The target is shikimate kinase: MAEKRNIFLVGPMGAGKSTIGRQLAQLLNMEFIDSDNEIEQRAGADISWIFDIEGEDGFRKREERIINELTQKQGIVLSTGGGAILSKETRNHLSARGIVIYLQTTVDKQFERTQRDKKRPLLQGVEDVRKVLEDLAQVRNPLYEEVADITLPTDEQSAKLMASHIVELIDNFNS

The starting design is an antibody, given as its heavy chain (HC) and light chain (LC) variable domains, each numbered sequentially from its first residue: VH: EVQLVESGGGLVQPGGSLRLSCAASGYTSSELGLNWVRQAPGKGLEWMGWITSDNDTTIYADSVKGRFTFSLDTSKSTAYLQMNSLRAEDTAVYYCARISSGSAFSYWGQGTLVTVSS VL: DIQMTQSPSSLSASVGDRVTITCKASQNINSYLAWYQQKPGKAPKALIYSADNLTSGVPYRFSGSGSGTDFTLTISSLQPEDFATYYCQQEYRGTITFGQGTKVEIK

Predicted structure:
């Protein structure tokens, strides 16, 4: 039997990486891992705590380390944080070690989905959330595009339907 | 599943020292991070601090700074709490705890009792 | 330090009663608040995180609300297993403090 390739989900906050990733892993009979959850479990603290104590720089060091470790596994579906691709080392590991899927979403959809999420450090205490999301997109979208093997717009479809579509795209990509 | 087990509690005289252990299991990583929380008999919960092997960060609550030291042995998946210059007000059940999702401590040990008495 | 003040310190209630417990922060903590249940001789059990999110496996009769400085834990219909002490806890900007606790006793 051929060894299952890793699948890495990238994209901005609110793109549904974890929900779609869990469904995808179930369909493919693969392990699902969320790198943000792994950071929290190893630290014994949530991400907002890590930002408060260690700063964004401390969080990005943890993020880079853990993604390097996780991407050395085989047969996983990995959901990455929206800022993970800011690290060139991370982009190189994702590109080399699996199939990278960019889940696109609009700033409008991000704004809708993140308004109730008080635990997003980059949005904490911000007066104009939409402007922050736009600024993040301007910096990050080119990096998502650069690293992606497959790009898929996300919309109002269920996570299950999106995951099924991803399976078809992966099959076409490998053929 | 993550499990935490404290040990090393007991009776100690004022001015004495004691070392507590927190054995962690159910991790898939060599890194370790956790919080210490104590509860005096009949009283509320008091956070004591946080230690992590990744980035080598240790934070102490003001009430325990200088007298208590946290350490880790990641090869044994064990955290240690070294308590020095113990006082009667340090009498408490000592827990180690970890956050799961959100800001809540979802994983707790059973606790170990430290009694500081003449 | 951010002080967390619970009210009441204790209360007596009957099975089936609606119980509310409040927690007040000395400053704005947004929604960085959790609620715990603790029974004698046991470690605390997380009920609510981020002010209003129910922890997995916690019955729906428990709910949390509030943001900023004023927070409430509600038990819609008190059950025999709910007689315990309840604590709020904030986790805001690198600090962690607990409320003093609210003991819920059988009437």
């Amino acid at each position: 039997m051929a060894e299952k390739r890793n699948i890495f989900l990238v994209g901005p906050m609110g793109a549904g990486k974890s929900t779609i990733g869990r469904q995808l892993a179930q369909l493919l009979n693969m392990e699902f891992i969320d790198s943000d959850n792994e950071i929290e479990q190893r630290a014994g603290a949530d991400i907002s705590w890590i930002f408060d104590i260690e700063g964004e720089d401390g969080f990005r060091k943890r993020e880079e380390r853990i993604i390097n470790e996780l991407t050395q596994k085989q047969g996983i579906v990995l959901s990455t944080g929206g800022g993970a691709i800011l690290s060139k080392e991370t982009r190189n590991h994702l590109s080399a070690r699996g199939i990278v899927i960019y889940l696109q979403t609009t700033v409008d959809k991000q704004f809708e989905r993140t308004q109730r999420d008080k635990k997003r450090p980059l949005l904490q205490g911000v007066e104009d959330v939409r402007k922050v999301l736009e600024d993040l997109a301007q910096v990050r979208n080119p990096l998502y595009e650069e690293v992606a093997d497959i790009t898929l717009p996300t919309d109002e479809q269920s996570a299950k339907l999106m995951a099924s579509h991803i399976v078809e795209l992966i099959d076409n990509f490998n053929s | 599943e993550v499990q935490l087990v404290e040990s090393g509690g007991g009776l100690v005289q004022p001015g004495g020292s004691l070392r507590l252990s927190c054995a962690a299991s159910g991790y898939t990583s060599s890194e370790l991070g956790l919080n210490w929380v104590r509860q005096a008999p009949g009283k509320g919960l008091e956070w004591m601090g946080w230690i992590t092997s990744d980035n080598d960060t240790t934070i102490y609550a003001d009430s325990v700074k200088g007298r208590f030291t946290f350490s880790l042995d990641t090869s044994k998946s064990t955290a240690y709490l070294q308590m020095n210059s113990l006082r009667a007000e340090d009498t408490a059940v000592y827990y180690c705890a970890r956050i799961s999702s959100g800001s809540a401590f979802s994983y707790w040990g059973q606790g170990t009792l430290v009694t500081v008495s003449s | 330090d951010i002080q967390m003040t619970q009210s009441p310190s204790s209360l007596s209630a009957s099975v089936g009663d609606r119980v509310t417990i409040t927690c007040k922060a000395s400053q704005n903590i947004n929604s960085y608040l959790a609620w715990y249940q603790q029974k004698p001789g046991k470690a605390p059990k997380a009920l609510i995180y981020s002010a209003d999110n129910l922890t997995s496996g916690v019955p729906y009769r428990f709910s949390g609300s509030g943001s900023g400085t004023d927070f409430t834990l509600t038990i819609s219909s008190l059950q025999p297993e709910d007689f315990a002490t309840y604590y709020c806890q904030q986790e805001y900007r690198g600090t962690i403090t607990f409320g003093q606790g609210t003991k819920v006793e059988i009437k």

No laboratory measurements were used: the structures and the binding effects described here are all computational predictions.

## Mutant 1: LC E91P

The first edit, E91P, fell in CDR-L3 of the LC. In the starting design, LC E91 lay against the ring of target W49 and formed a salt bridge with target K119, but it also sat close to target D46, which carries the same negative charge. Proline has no charge and a short, rigid side chain.

This mutant was predicted to bind worse, so the starting design remained the current lead. LC P91 kept its contact with W49 but had no salt bridge to offer K119. Losing that charge pair probably outweighed any relief from the repulsion near D46, although several contacts elsewhere shifted too.

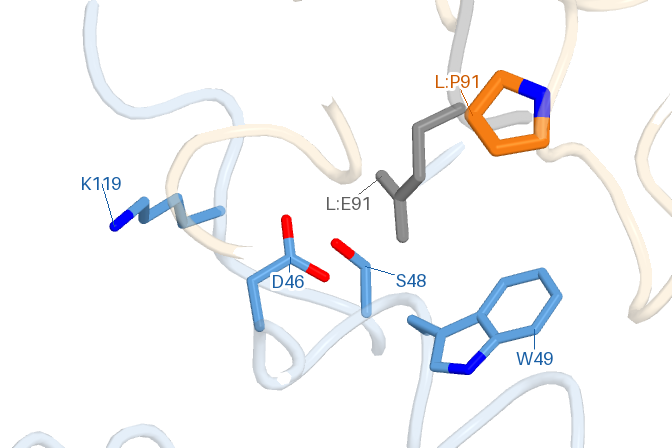
LC E91P in close-up with target D46, S48, W49 and K119; the old side chain is gray, the new one orange and the target's residues blue. Throughout, dashed lines are the polar contacts of just the one model drawn; some don't hold up in repeat predictions, and the text doesn't count them.

## Mutant 2: HC G33F

HC G33 sits in CDR-H1. Having no side chain, it met the target through its backbone alone, in a backbone-to-backbone hydrogen bond with target R42. The edit G33F put a large aromatic ring at this position.

The predicted effect was strongly negative, and the lead did not change. The model no longer placed F33 reliably against the target, so its new contacts cannot be read. The likeliest reason is size: a bulky ring had to fit where the lead had only a hydrogen atom.

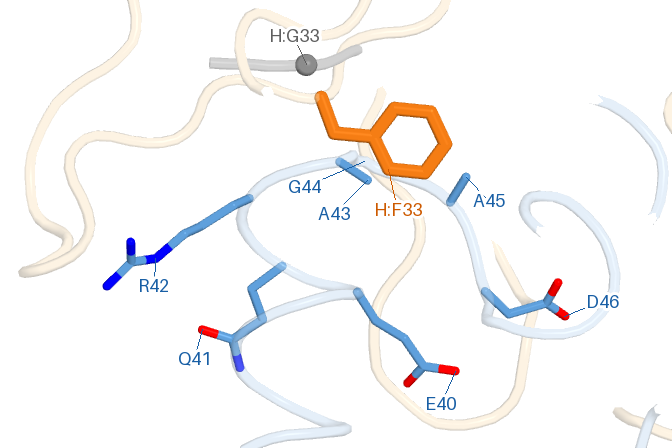
HC G33F laid onto the earlier design's pose, with target E40, Q41, R42, A43, G44, A45 and D46.

## Mutant 3: HC S29Y

Also in CDR-H1, HC S29 used its small polar side chain to hydrogen bond with target R42 and rest against it. The edit S29Y exchanged it for tyrosine, which is much larger and aromatic but still carries a hydroxyl group.

The modelled interface improved, and S29Y was carried forward into the current lead. The hydrogen bond from position 29 was gone, but Y29 now covered both Q41 and R42 of the target. Nearby, HC E31 gained a salt bridge with R42, while also coming close to the like-charged E69. The broader contact surface of tyrosine probably made up for the lost hydrogen bond.

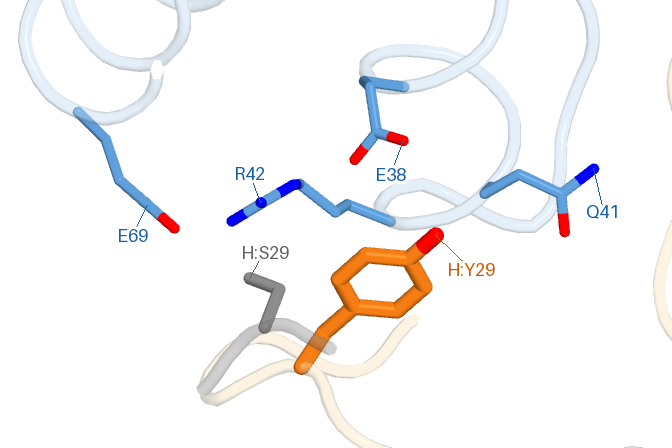
HC S29Y in close-up with target E38, Q41, R42 and E69.

## Mutant 4: HC W50L and HC D54K

Two edits were made together in CDR-H2. HC W50 lay against target A45, W49 and I53, and its side chain hydrogen bonded to the backbone of A43. HC D54 formed salt bridges with target R62 and R65, and its backbone hydrogen bonded to R65. W50L replaced the large aromatic side chain with a smaller aliphatic one; D54K turned a negative charge into a positive one.

This mutant was predicted to bind far worse, and neither edit was kept. Neither new side chain had a dependable modelled position. Lysine facing two arginines would be expected to repel them, and leucine cannot make tryptophan's side-chain hydrogen bond, but the pair does not show how much each edit cost.

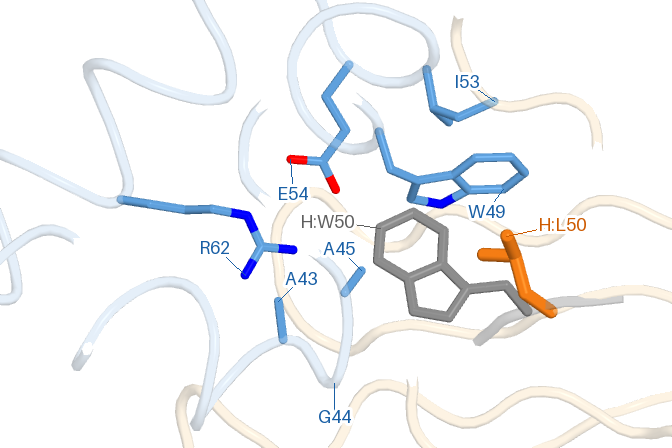
HC W50L laid onto the earlier design's pose, with target A43, G44, A45, W49, I53, E54 and R62.

## Mutant 5: HC L32I

HC L32, in CDR-H1, made only marginal contact with target R42. The edit L32I was conservative: isoleucine is just as greasy and has the same number of atoms, but it branches closer to the backbone.

Even so, the edit was predicted to weaken binding, and L32 stayed. I32 had the same slight contact with R42, so the contacts do not explain the result. The change of shape may have affected the loop itself, but nothing in the model confirms this.

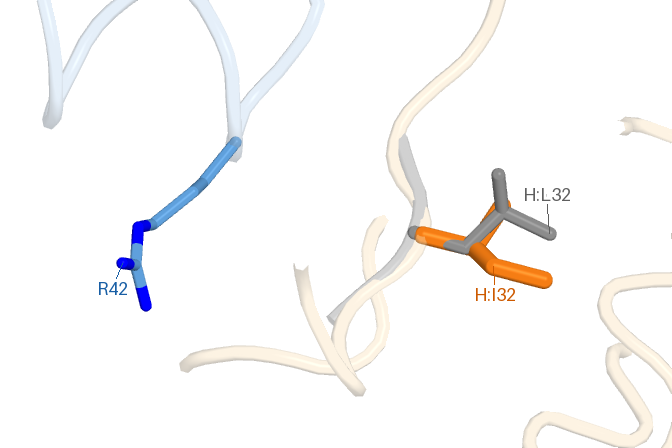
HC L32I in close-up with target R42.

## Mutant 6: HC Y29N

This edit returned to HC position 29, where the current lead had Y29 lying over target Q41 and R42. Y29N installed asparagine, a small polar residue with no ring.

The modelled interface deteriorated sharply, and Y29 was retained. N29 still touched R42 but no longer reached Q41. HC E31 also changed partners, trading its salt bridge with R42 for one with R62 and moving away from E69. The lost aromatic surface is a plausible cause, since serine, another small polar residue, had also ranked below tyrosine here.

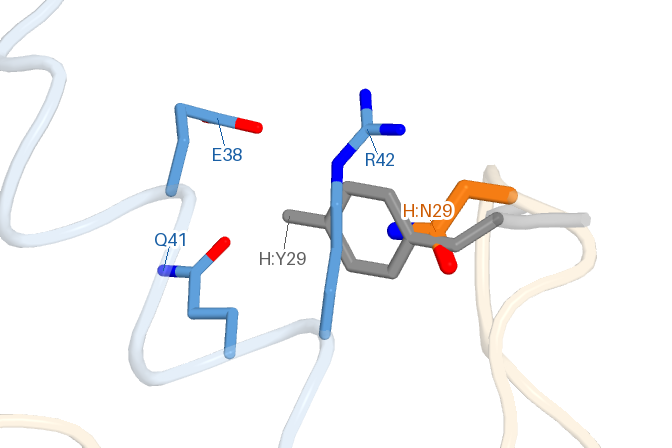
HC Y29N in close-up with target E38, Q41 and R42.

## Mutant 7: LC T95W

LC T95, in CDR-L3, only grazed target W49. The edit T95W replaced this small polar residue with the largest side chain available, one that could in principle stack on another aromatic ring.

The predicted effect was strongly negative, and T95 stayed in the lead. W95 gained no real hold on W49; its contact was as slight as threonine's. The listed contacts do not account for so large a loss, though crowding by the bulky ring is one possibility.

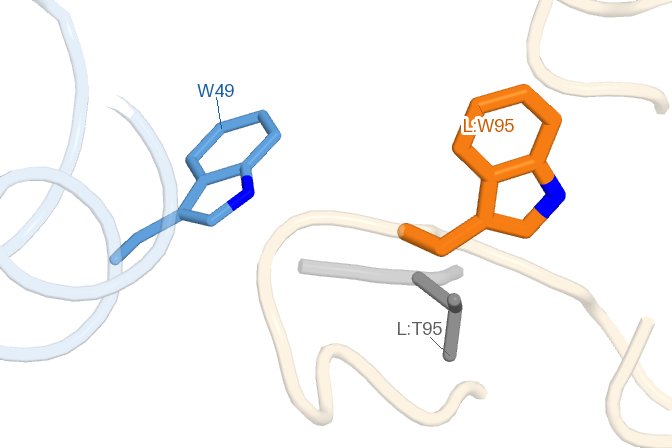
LC T95W in close-up with target W49.

## Mutant 8: LC E91K

At LC position 91, the current lead still had the original glutamate. It lay against target W49 and close to the like-charged D46, and its earlier salt bridge with K119 was no longer present in the model. E91K reversed the charge.

This mutant was predicted to bind better, and E91K joined S29Y in the current lead. K91 formed a salt bridge with D46 and a hydrogen bond with S48, and kept its contact with W49. There were small losses elsewhere: HC S101 gave up a hydrogen bond to N37, and LC Y32 its contact with K119. Replacing a repulsion with an attraction at D46 is the probable reason for the gain.

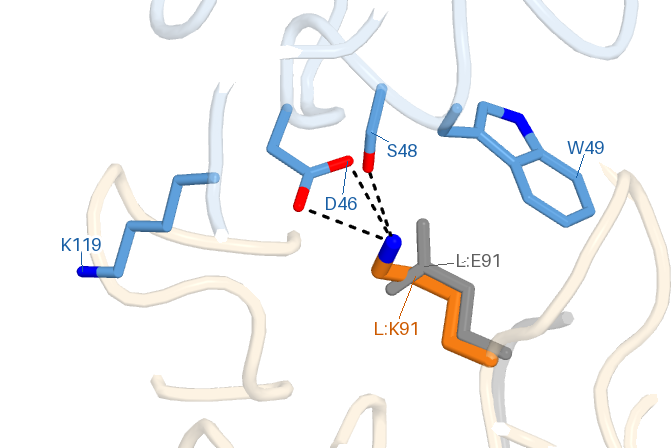
LC E91K in close-up with target D46, S48, W49 and K119.

## Mutant 9: HC R98Q and LC G94W

This pair spanned both chains. HC R98, in CDR-H3, hydrogen bonded through its side chain to the backbone of target Q41 and rested against G44. LC G94, in CDR-L3, gave a backbone hydrogen bond to target D52. R98Q removed a positive charge and shortened the side chain; G94W added a very large ring where there had been no side chain.

Binding was predicted to be far worse, and both edits were dropped. Q98 kept G44 but lost the bond to Q41. W94 touched I53 but lost the bond to D52, and the neighboring K91 lost its links to D46 and S48. The bulk of tryptophan may have disturbed this loop, but the two edits cannot be judged separately.

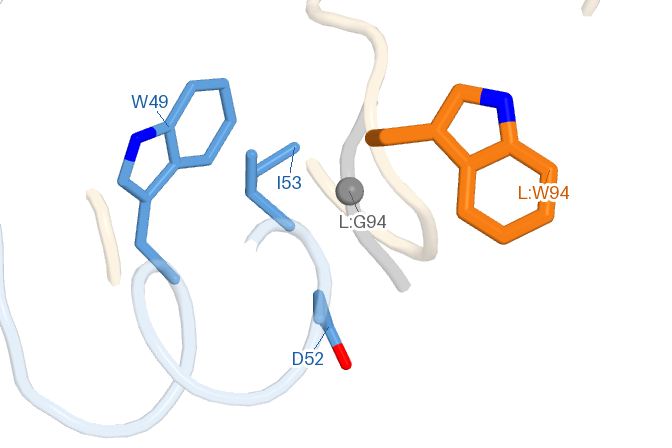
LC G94W in close-up with target W49, D52 and I53.

## Mutant 10: LC I96L

LC I96, at the end of CDR-L3, made a greasy contact with target W49. I96L kept the size and the hydrophobic character and changed only the branching.

The predicted effect was neutral, and the lead kept I96. L96 rested against W49 just as isoleucine had. This part of the W49 surface probably accepts either aliphatic side chain.

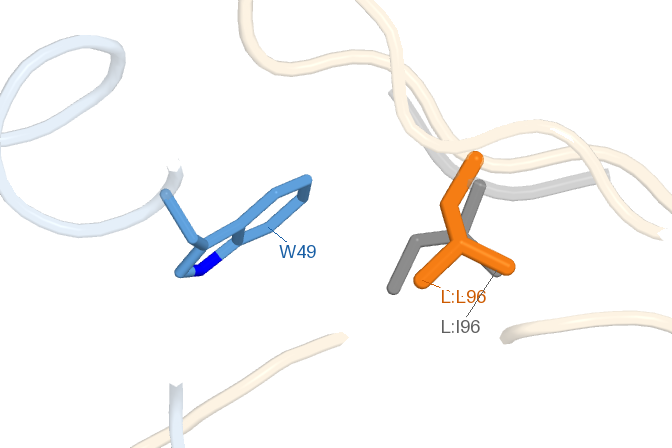
LC I96L in close-up with target W49.

## Mutant 11: HC R98K and HC I99V

Two neighboring edits in CDR-H3 were tried together. HC R98 again bonded to the backbone of target Q41 and rested against G44. HC I99 shared a backbone-to-backbone hydrogen bond with G44 and lay against A45 and D46. R98K kept the positive charge; I99V kept a branched, greasy side chain but trimmed it slightly.

Together they were predicted to strengthen binding, and both entered the current lead beside HC Y29 and LC K91. K98 and V99 preserved the earlier contacts, and V99 also touched G44. HC Y29 and N35 gained hydrogen bonds to the backbones of Q41 and G44, while HC I59 lost its contact with W49 and LC K91 its bond to S48. The slimmer valine may have let the loop settle more closely, but the gain belongs to the pair.

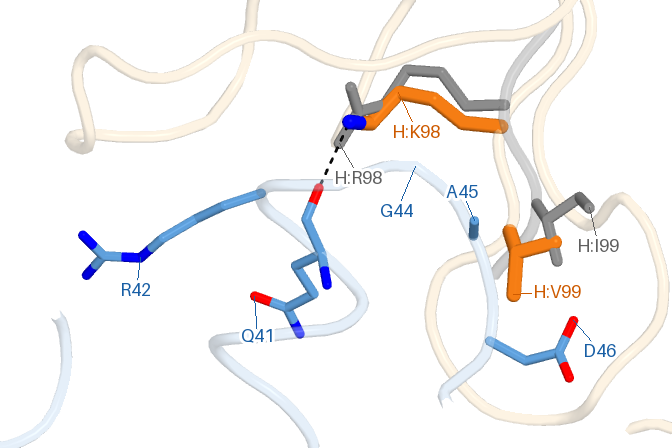
HC R98K and I99V in close-up with target Q41, R42, G44, A45 and D46.

## Mutant 12: HC Y29D

HC Y29 now covered target Q41 and R42 and also hydrogen bonded to the backbone of Q41. Y29D put a short, negatively charged side chain in its place.

The mutant was predicted to bind worse, and Y29 was kept. D29 had no lasting contact with the target, despite the positive charge of R42 nearby. It was probably too small to replace the tyrosine's contact surface, and its charge did not make up the difference.

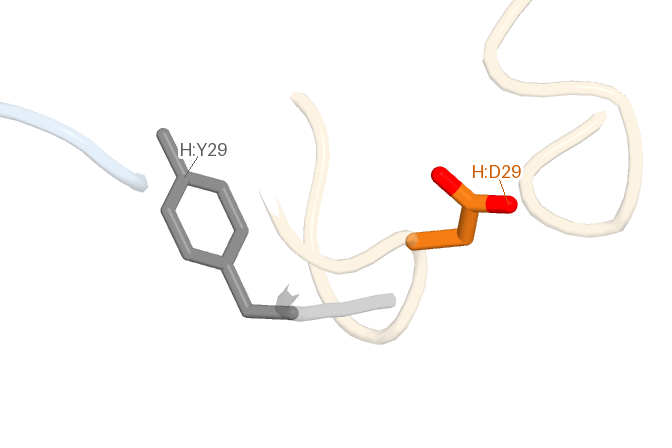
HC Y29D, with the old binder laid onto the new pose; no target residue is close enough to be drawn.

## Mutant 13: HC V99T

HC V99 lay against target G44, A45 and D46 and kept the backbone pairing with G44. The edit V99T nearly preserved the shape but exchanged a methyl group for a hydroxyl.

The modelled interface deteriorated, so V99 stayed. T99 held the backbone pairing and the contact with A45, but lost those with G44 and D46. HC Y29 also exchanged its bond to the Q41 backbone for one with E38. With size almost unchanged, the added polarity is the likelier culprit.

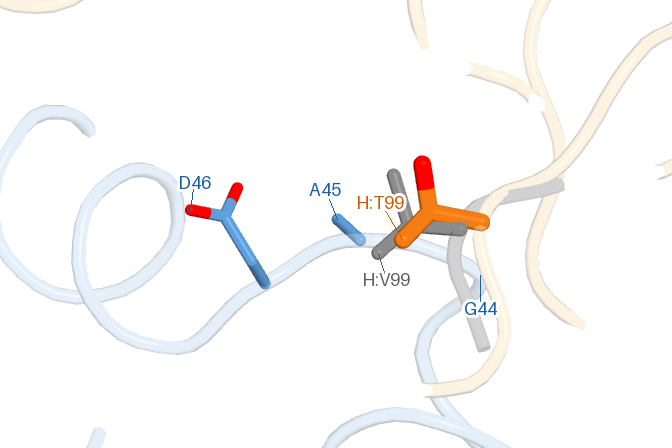
HC V99T in close-up with target G44, A45 and D46.

## Mutant 14: LC K91M

LC K91 formed a salt bridge with target D46 and lay along W49. K91M supplied a side chain of similar length, flexible and greasy, but without the charge.

It was predicted to bind worse, and K91 was retained. M91 still touched W49 but could not pair with D46, and a new contact between LC Y32 and S48 did not compensate. This suggests that the positive charge at position 91 mattered, beyond simply covering W49.

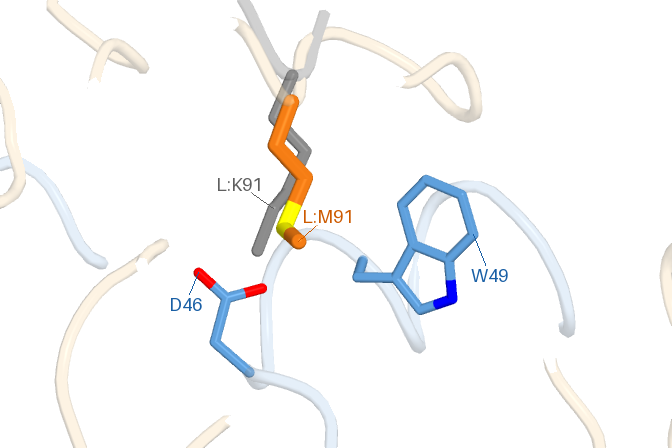
LC K91M in close-up with target D46 and W49.

## The finished design

The best design overall was the lead from mutant 11, which combined HC S29Y, R98K and I99V with LC E91K. It was predicted to bind far better than the starting design: VH: EVQLVESGGGLVQPGGSLRLSCAASGYTYSELGLNWVRQAPGKGLEWMGWITSDNDTTIYADSVKGRFTFSLDTSKSTAYLQMNSLRAEDTAVYYCAKVSSGSAFSYWGQGTLVTVSS VL: DIQMTQSPSSLSASVGDRVTITCKASQNINSYLAWYQQKPGKAPKALIYSADNLTSGVPYRFSGSGSGTDFTLTISSLQPEDFATYYCQQKYRGTITFGQGTKVEIK

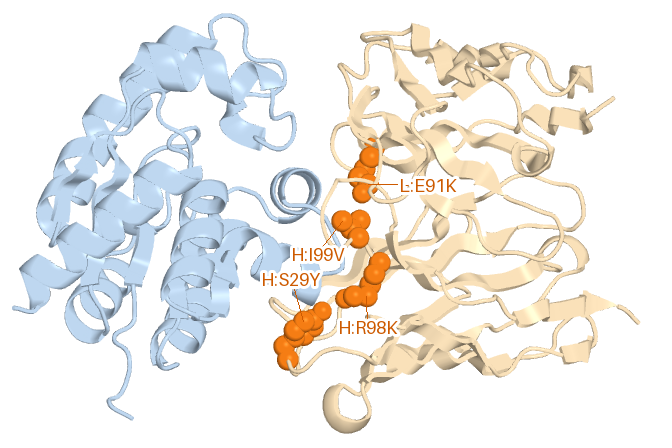
The whole final complex, with the target pale blue, the binder pale orange and the side chains that differ from the start shown as orange spheres.

## What this target wants from a binder

The predictions favor a large aromatic side chain at HC 29, over Q41 and R42. Tyrosine ranked above serine, asparagine and aspartate there. At LC 91 they favor a positive charge facing D46: lysine ranked above glutamate and methionine, and proline ranked below glutamate.

In CDR-H3, they favor lysine at HC 98 with valine at HC 99, although the pair's gain cannot be divided. Valine did outrank threonine at 99, which points to a greasy side chain beside A45. Glutamine at 98 appeared only in a poor double mutant, so the case against it is open.

In CDR-H2, the model relied on HC W50 against A45, W49 and I53, and on HC D54 facing R62 and R65. Changing both was predicted to be very costly, but the share of each is unknown. At LC 96, isoleucine and leucine appeared interchangeable against W49.

The predictions advise against bulk at HC G33 and LC T95, and perhaps at LC G94, where tryptophan was tried only alongside another edit. They also favor leucine over isoleucine at HC 32, for reasons the contacts do not show. HC T52, N55 and T57 made hydrogen bonds to the target but were never varied, so their importance remains untested.